# Reshaping a minibinder against a cyanobacterial glutaredoxin

The target was a glutaredoxin family protein from Cyanophyceae.

Target sequence: MKLILYTKPGCHLCEGLQEKLEQIQNDPESSCKFDLELRDITTREEWFLAYEYEVPVLFAAEETTTNGSKRQAEKPIPRPSPRIGVKKLEQMLQQYL

Starting binder, 93 residues: NNNVSEEERRVFASQMRREILRLIKELRKEPGVPSEITNLLAQLKKLAEEEDMDFKAISKILEKLADAAQEKYPKYSKRARYLSEEIDAFMNQ

Predicted structure:
């Protein structure tokens, strides 16, 4: 399973969330198994317009294969509190993994 | 050898001042802005224009503005809350 994190350079809220996600990803005892894809919103106008005041924005993504075609289903994950602890973030993510 | 923390503070303050003043300018163009919001914008403008920016005071005023604008001006409320949270994150790093 993949998590998509929309970010922008200089976003301290984004850096905080990313650090917590990486702690979960690197914890061998965590049941949350995921790849983390970072999307810099300044590289695409459609992302910038959508997320400039929303970042950090988090999606859960699953790749599915239908008749040899691959597609990605994206489900928005509610924005966690900036003060959320790593353990609570992990518990929240389990609802989407 | 640079004072990285002092330079980071100056760059961040410049960025926040620009964003805050733009928010104030745009919201003041809306018709019928309640006096509570007008007063908060005036307080915010004073704080944002100070050379030595008081991030804690600005963050609190932005939070009050976000709460006051939530029902009538949801897009401006969201911007104010984003800026408040970004400032809090900067102060706590």
């Amino acid at each position: 399973m993949k998590l998509i994190l929309y970010t922008k350079p200089g976003c301290h809220l984004c850096e905080g969330l990313q650090e917590k996600l990486e702690q979960i990803q690197n914890d061998p005892e965590s049941s949350c198994k995921f790849d983390l894809e970072l999307r810099d919103i300044t590289t695409r106008e459609e992302w910038f317009l959508a997320y400039e005041y929303e970042v950090p924005v988090l999606f859960a993504a699953e790749e599915t294969t239908t008749n040899g075609s691959k597609r990605q289903a994206e489900k928005p994950i509610p924005r966690p509190s900036p003060r959320i602890g790593v353990k609570k973030l992990e518990q929240m993510l389990q609802q989407y993994l | 050898n640079n004072n990285v923390s002092e330079e980071e503070r100056r760059v961040f303050a410049s960025q926040m001042r620009r964003e805050i003043l733009r928010l104030i300018k745009e919201l003041r163009k809306e018709p019928g802005v309640p006096s509570e919001i007008t007063n908060l914008l005036a307080q915010l403008k004073k704080l944002a224009e100070e050379e030595d920016m008081d991030f804690k005071a600005i963050s609190k005023i932005l939070e009050k503005l976000a709460d006051a604008a939530q029902e009538k001006y949801p897009k401006y409320s969201k911007r104010a809350r984003y800026l408040s949270e970004e400032i809090d994150a900067f102060m706590n790093q």

Every structure here was computed, and every effect on binding was judged from those models rather than measured.

## Helix 4 and its surroundings

We began with E86Y/F90H, in the binder's fourth helix. Glu86 lay against the target's Cys11 and His12 and hydrogen-bonded to the backbone of His12 and Leu13, while Phe90 rested on His12. Introducing the pair decreased the predicted affinity. The variant could not be docked reliably, perhaps because tyrosine could not reproduce those backbone bonds, though either substitution might have been responsible. The starting binder remained our template, the best design so far.

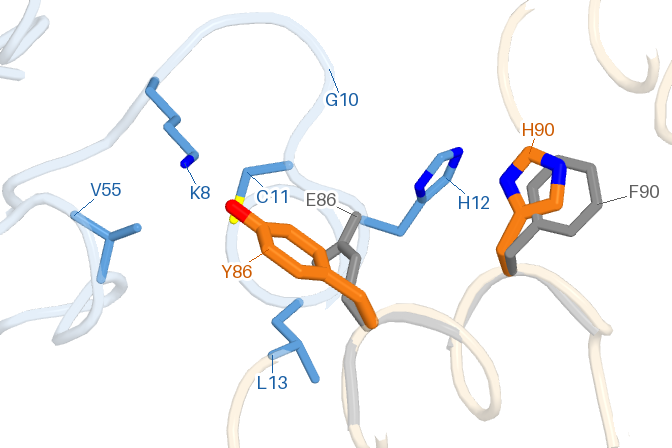
E86Y/F90H laid onto the template's pose near the target's Cys11, His12 and Leu13, with old side chains gray, new ones orange and target residues blue. Dashes in these pictures mark polar contacts in a single prediction; some don't hold up in repeat predictions, and the text doesn't count them.

Next came K78R/R79F, further back along that helix. The binder's Lys78 formed a salt bridge with the target's Glu54, and its Arg79 leaned on Tyr53. Against the template, this design was predicted to be weaker, and we set it aside. Its placement was uncertain. Since arginine preserves the charge at 78, the phenylalanine was the likelier suspect.

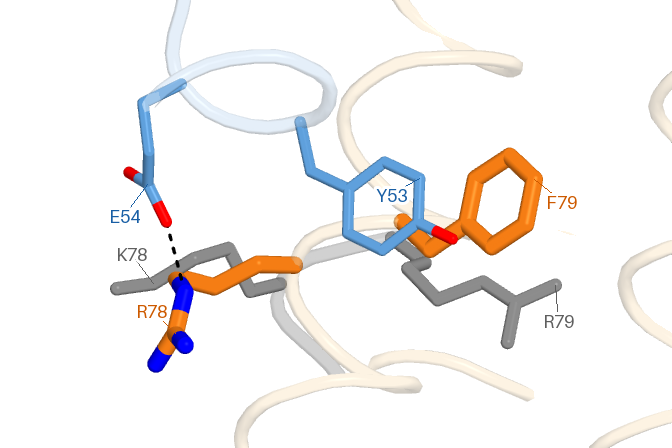
K78R/R79F beside the target's Tyr53 and Glu54.

M16I/P34S changed a residue in the binder's first helix and another in a loop, neither in steady contact with the target. The variant showed essentially unchanged predicted binding and was not kept. That suited such peripheral positions, although the model could not place the binder with confidence.

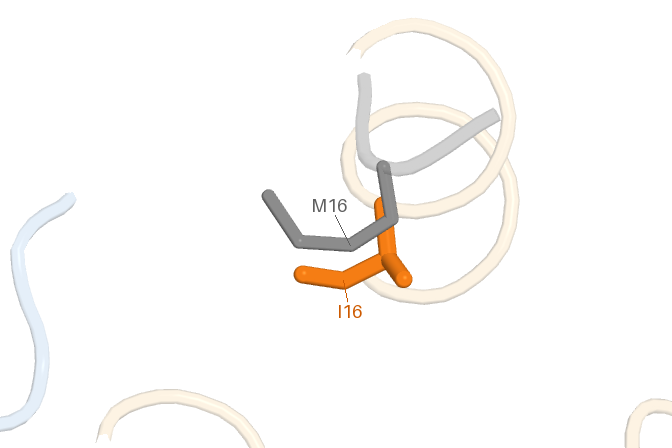
M16I, with no target residue close enough to draw.

In R79E/E86Q, the binder's Arg79, on the target's Tyr53, became acidic, and Glu86, bonded to the target's backbone, became an amide. The result was a loss of predicted affinity, with no dependable pose. Glutamine has glutamate's reach without its charge, and the new Glu79 may have been repelled by the target's Glu52 and Glu54. We could not separate the two effects.

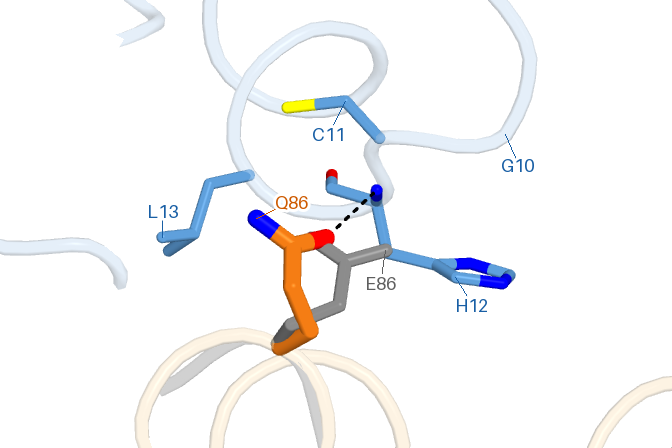
E86Q near the target's Cys11, His12 and Leu13.

E86S then changed that backbone-bonding glutamate alone. With serine, the binder's modelled hold on the target loosened, and no clear pose emerged. The target's His12 and Leu13 sit at the start of a helix, where exposed backbone NH groups welcome a negative charge. Serine was probably too short to reach them, and it carried no charge.

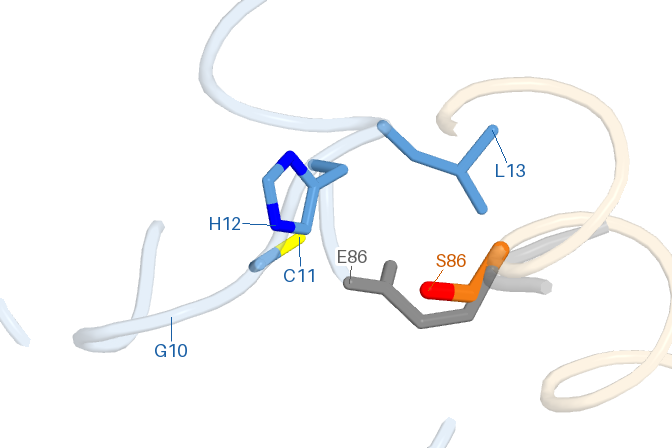
E86S facing the target's Gly10 through Leu13.

K78E reversed the charge of the binder lysine paired with the target's Glu54. Introducing it lowered the predicted affinity and left the docking unresolved. Most likely an attraction had become a repulsion between two carboxylates. We were still working from the starting binder.

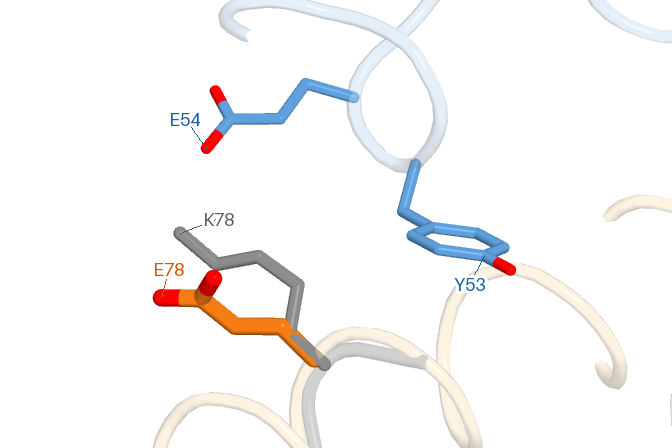
K78E next to the target's Tyr53 and Glu54.

Then we had R22M/E85W. The binder's Arg22, in helix 1, only grazed the target's Glu52 and Tyr53. Its Glu85 touched Leu13 and Pro82 and formed a salt bridge with the target's Arg79. Compared with the template, predicted binding was about equivalent, so neither substitution was kept. Trp85 lay against the target's Leu13 and Arg79, while Met22 found no steady partner. The binder's Tyr82 lost Leu13, and its Glu19 no longer sat near the like-charged Glu52. Gains and losses may have cancelled.

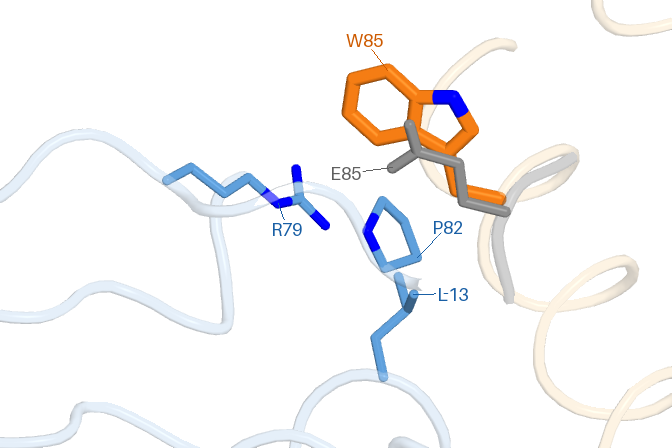
E85W among the target's Leu13, Arg79 and Pro82.

E19S/E86M removed two binder acids: Glu19, close to the target's Glu52, and Glu86, at the backbone of His12 and Leu13. This variant showed poorer predicted binding and no trustworthy pose. Any relief of repulsion at 19 was presumably outweighed by methionine's inability to stand in for the carboxylate at 86.

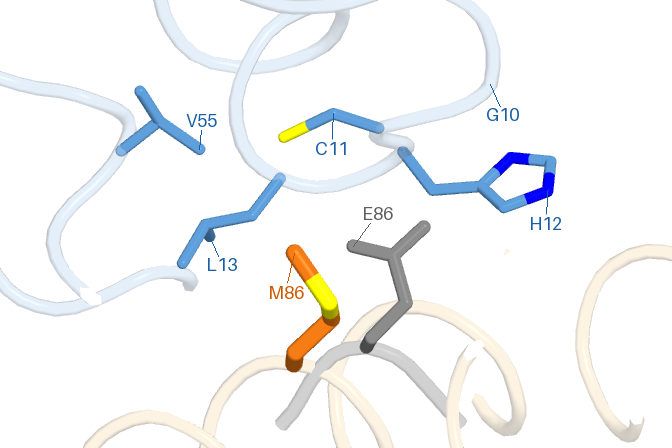
E86M near the target's Cys11, His12, Leu13 and Val55.

K78R now appeared by itself, replacing the lysine that bridged to the target's Glu54. Predicted affinity came out level with the template, which we retained. Arginine kept both the packing and the salt bridge, so either positive side chain seemed to serve. This also pointed to R79F as the trouble in the earlier pair.

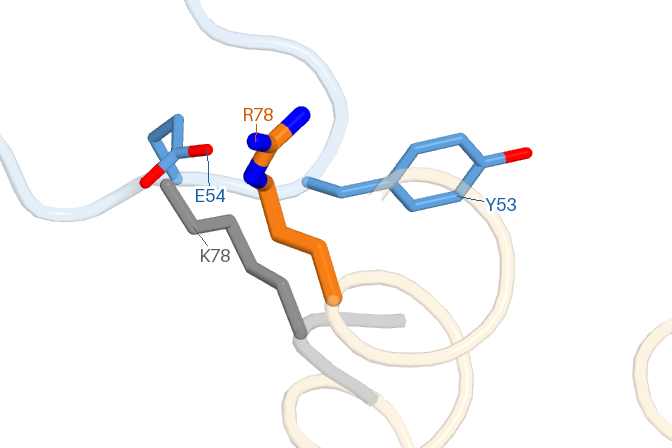
K78R alongside the target's Tyr53 and Glu54.

S77A altered the neighboring binder serine, which had no lasting contact with the target. The predicted hold was much the same, and the serine stayed. The pose was uncertain, so we could infer little beyond apparent tolerance.

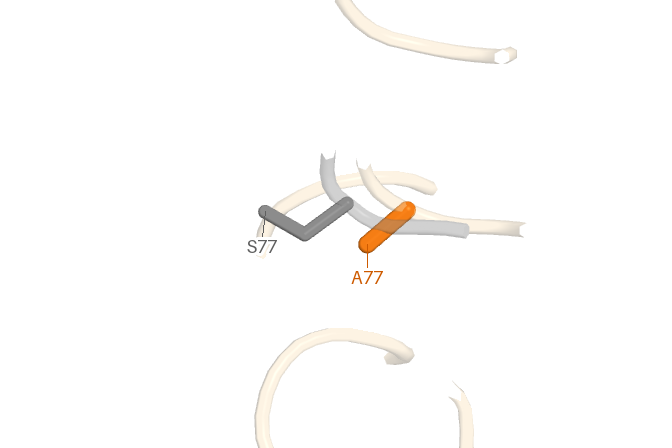
S77A, with no target residue within drawing range.

## The side facing the target's Leu13, His12 and Tyr53

E85L replaced the binder glutamate that touched the target's Leu13 and Pro82 and paired with its Arg79. Introducing leucine increased the predicted affinity, and this design became the template. Leu85 packed against Leu13, the salt bridge was gone, and the binder's Glu19 was no longer close to Glu52. A compact hydrophobic side chain apparently suited this spot better than a charge, with reduced repulsion perhaps helping too.

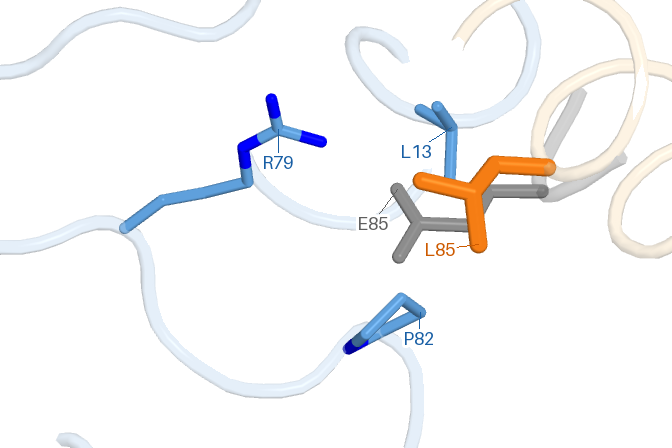
E85L beside the target's Leu13, Arg79 and Pro82.

On that background, F90L swapped out the binder ring resting on the target's His12. Against the template it was predicted to be stronger, and we carried it forward. Leu90 still touched His12, but other contacts shifted. The binder's Tyr82 reached Cys11, Leu85 reached Pro82, and Asp88 formed a salt bridge with Arg83. Meanwhile its Arg22 lost a salt bridge to Glu52, and both its Arg22 and Arg79 lost hydrogen bonds to Tyr53. The benefit may have come from the helix settling differently.

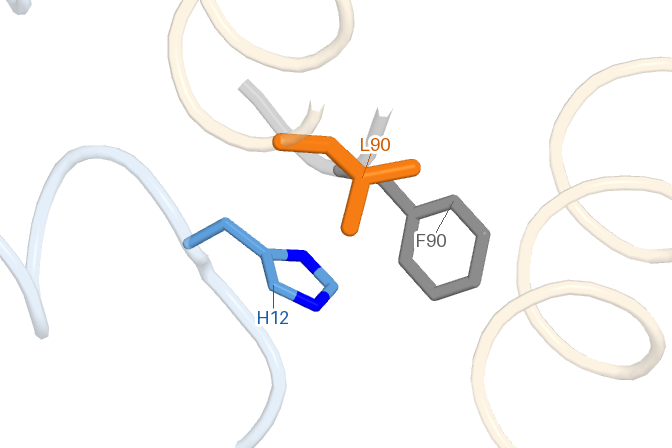
F90L against the target's His12.

R79K/Q93M changed the binder arginine on the target's Tyr53 and the terminal glutamine, which just brushed His12. The variant showed similar predicted binding and was not adopted. Lys79 kept the contact with Tyr53, and Met93 settled onto His12. Extra packing from a chain end, which is often mobile, may have been worth little.

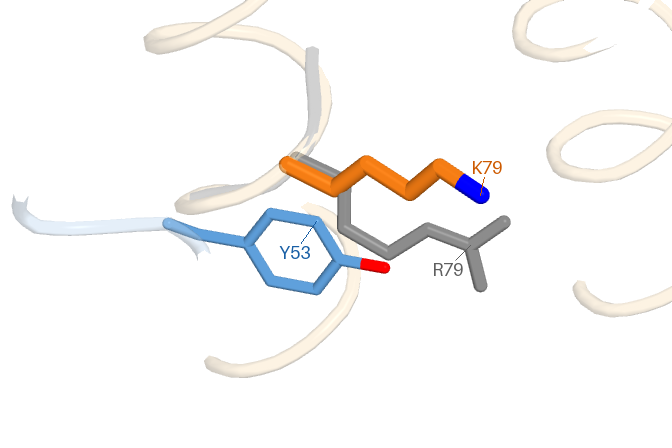
R79K beside the target's Tyr53.

S59A/R79Q combined a helix 3 serine, which had no steady target contact, with that same binder arginine on Tyr53. Here we saw a gain in predicted affinity, and both substitutions entered the template. Gln79 packed on Tyr53 and also hydrogen-bonded to it, while the binder's Asp88 now lay against Arg83. The new bond was a plausible cause, although Ala59, still out of contact, could have helped by stabilizing its helix.

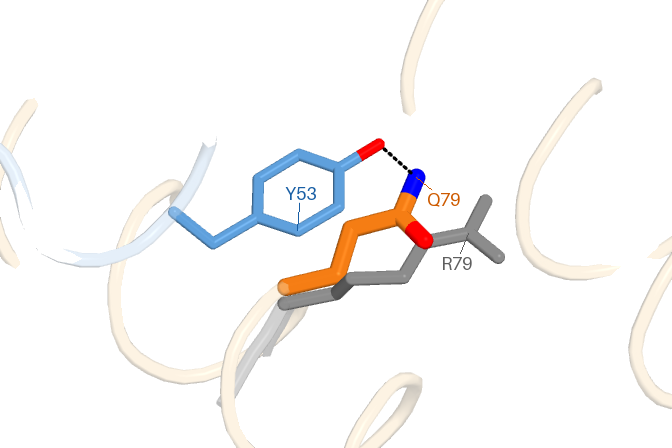
R79Q with the target's Tyr53.

## Along the target's His12 and its flanking loops

L90F/N92V restored phenylalanine where the binder's Leu90 touched the target's His12, and replaced Asn92, which only skimmed Arg83. With these, the modelled hold tightened greatly, giving us a new template. Phe90 lay on His12, Val92 packed against Arg83, and the binder's Tyr82 regained a hydrogen bond to Lys8. Valine can cover the nonpolar stem of an arginine, and leucine had earlier beaten phenylalanine at 90, so Val92 was a tempting explanation. But the background had changed, and valine was never tried alone.

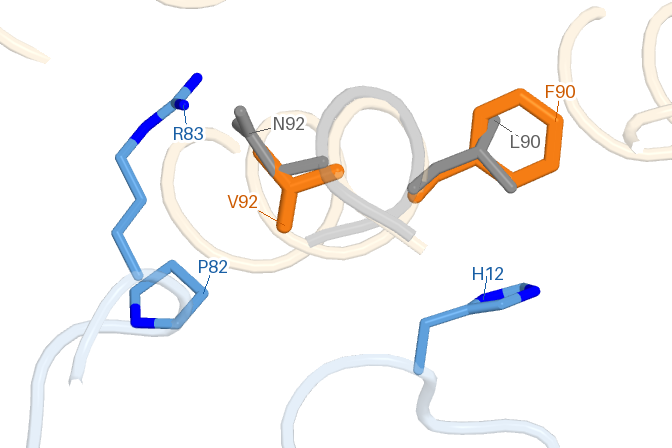
L90F/N92V near the target's His12, Pro82 and Arg83.

Y82N replaced that binder tyrosine, which bonded to the target's Lys8 and nestled against Cys11, Tyr53 and Val55. Introducing asparagine sharply decreased the predicted affinity, and the complex lost its well-defined pose. The short amide probably could neither fill the ring's space nor reach the lysine, so the template stood.

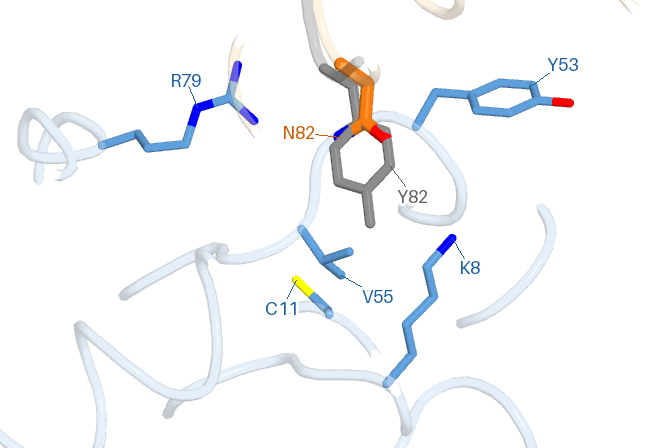
Y82N amid the target's Lys8, Cys11, Tyr53 and Val55.

F12L/L85R changed the binder's Phe12, which reached from helix 1 to the target's His12, and Leu85, by now touching the target's Leu13, Arg79 and Pro82. Relative to the template it was predicted to be far weaker, with no reliable docking, and we dropped it. Arginine would have brought a positive charge beside the target's Arg79, and leucine would have removed a ring from His12. Either could have done the damage.

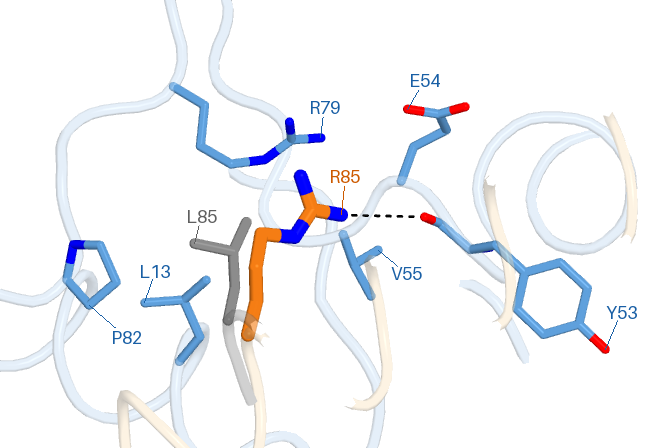
L85R near the target's Leu13, Arg79 and Pro82.

In R81I/A89E, the binder's Arg81 had only a glancing contact with the target's Arg79, while Ala89 sat against His12 and Leu13. The variant showed much poorer predicted binding, could not be placed convincingly, and was discarded. A larger, charged residue probably did not fit the alanine's space, though the isoleucine may have contributed.

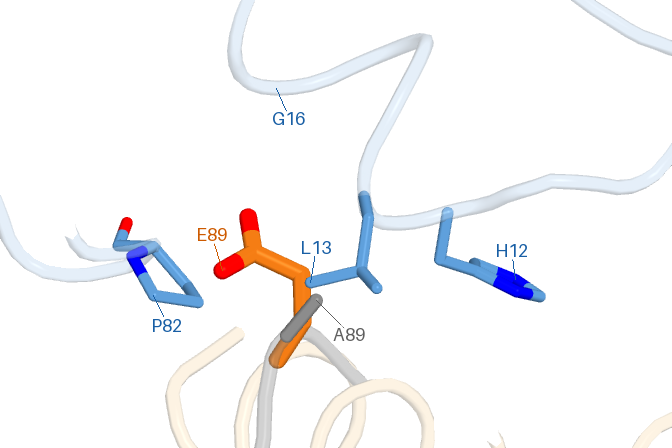
A89E by the target's His12, Leu13, Gly16 and Pro82.

E86G removed the side chain of the binder's Glu86, which in this template touched the target's Cys11 and His12 and hydrogen-bonded to His12 and to the backbone there and at Leu13. The loss of predicted affinity was large, no firm pose remained, and the glutamate stayed. Glycine could offer none of those side-chain bonds and may also have destabilized the helix.

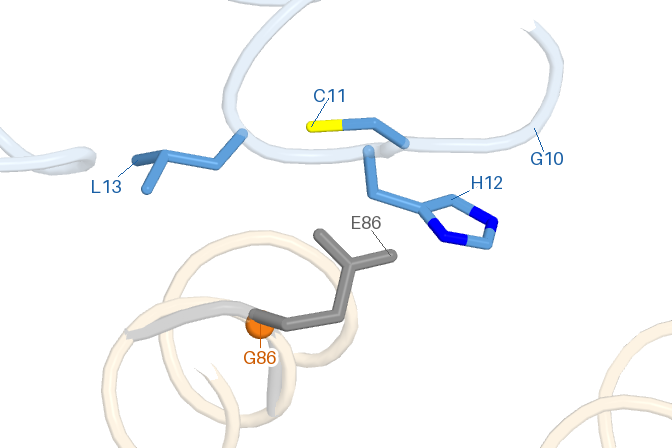
E86G laid onto the template's pose at the target's Gly10 through Leu13.

## The interface as a whole

The best design was the template produced by L90F/N92V. It differed from the start by S59A/R79Q/E85L/N92V, with position 90 back at phenylalanine. It was predicted to bind far better than the starting binder, with a confidently modelled interface.

Its sequence: NNNVSEEERRVFASQMRREILRLIKELRKEPGVPSEITNLLAQLKKLAEEEDMDFKAIAKILEKLADAAQEKYPKYSKQARYLSLEIDAFMVQ

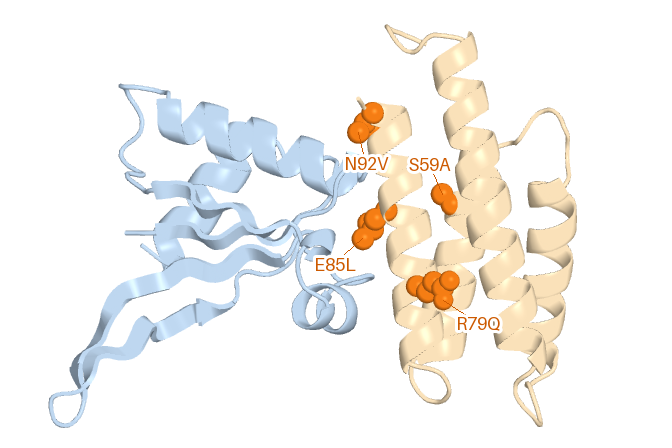
The final complex, with the target pale blue, the binder pale orange and the side chains that differ from the start as orange spheres.

So what did this target want? The predictions favored an interface carried by the binder's helix 4, with glutamate at 86 bonding to the backbone of the target's His12 and Leu13, and tyrosine at 82 spanning Lys8, Cys11, Tyr53 and Val55. Every design that replaced either fared worse. They also favored lysine or arginine at 78, opposite Glu54, and leucine at 85, against Leu13 and Pro82.

With less certainty, because the substitutions came in pairs, they favored glutamine at binder position 79 for Tyr53, a small residue at 89, and valine at 92, which joined Asp88 at the target's Arg83. The target's His12 was covered by the binder's Phe12 and Phe90, though leucine also served at 90.

The models argued against an acid at binder position 78 and against shortening 82 or 86. More tentatively, they argued against phenylalanine at 79, arginine at 85 and glutamate at 89.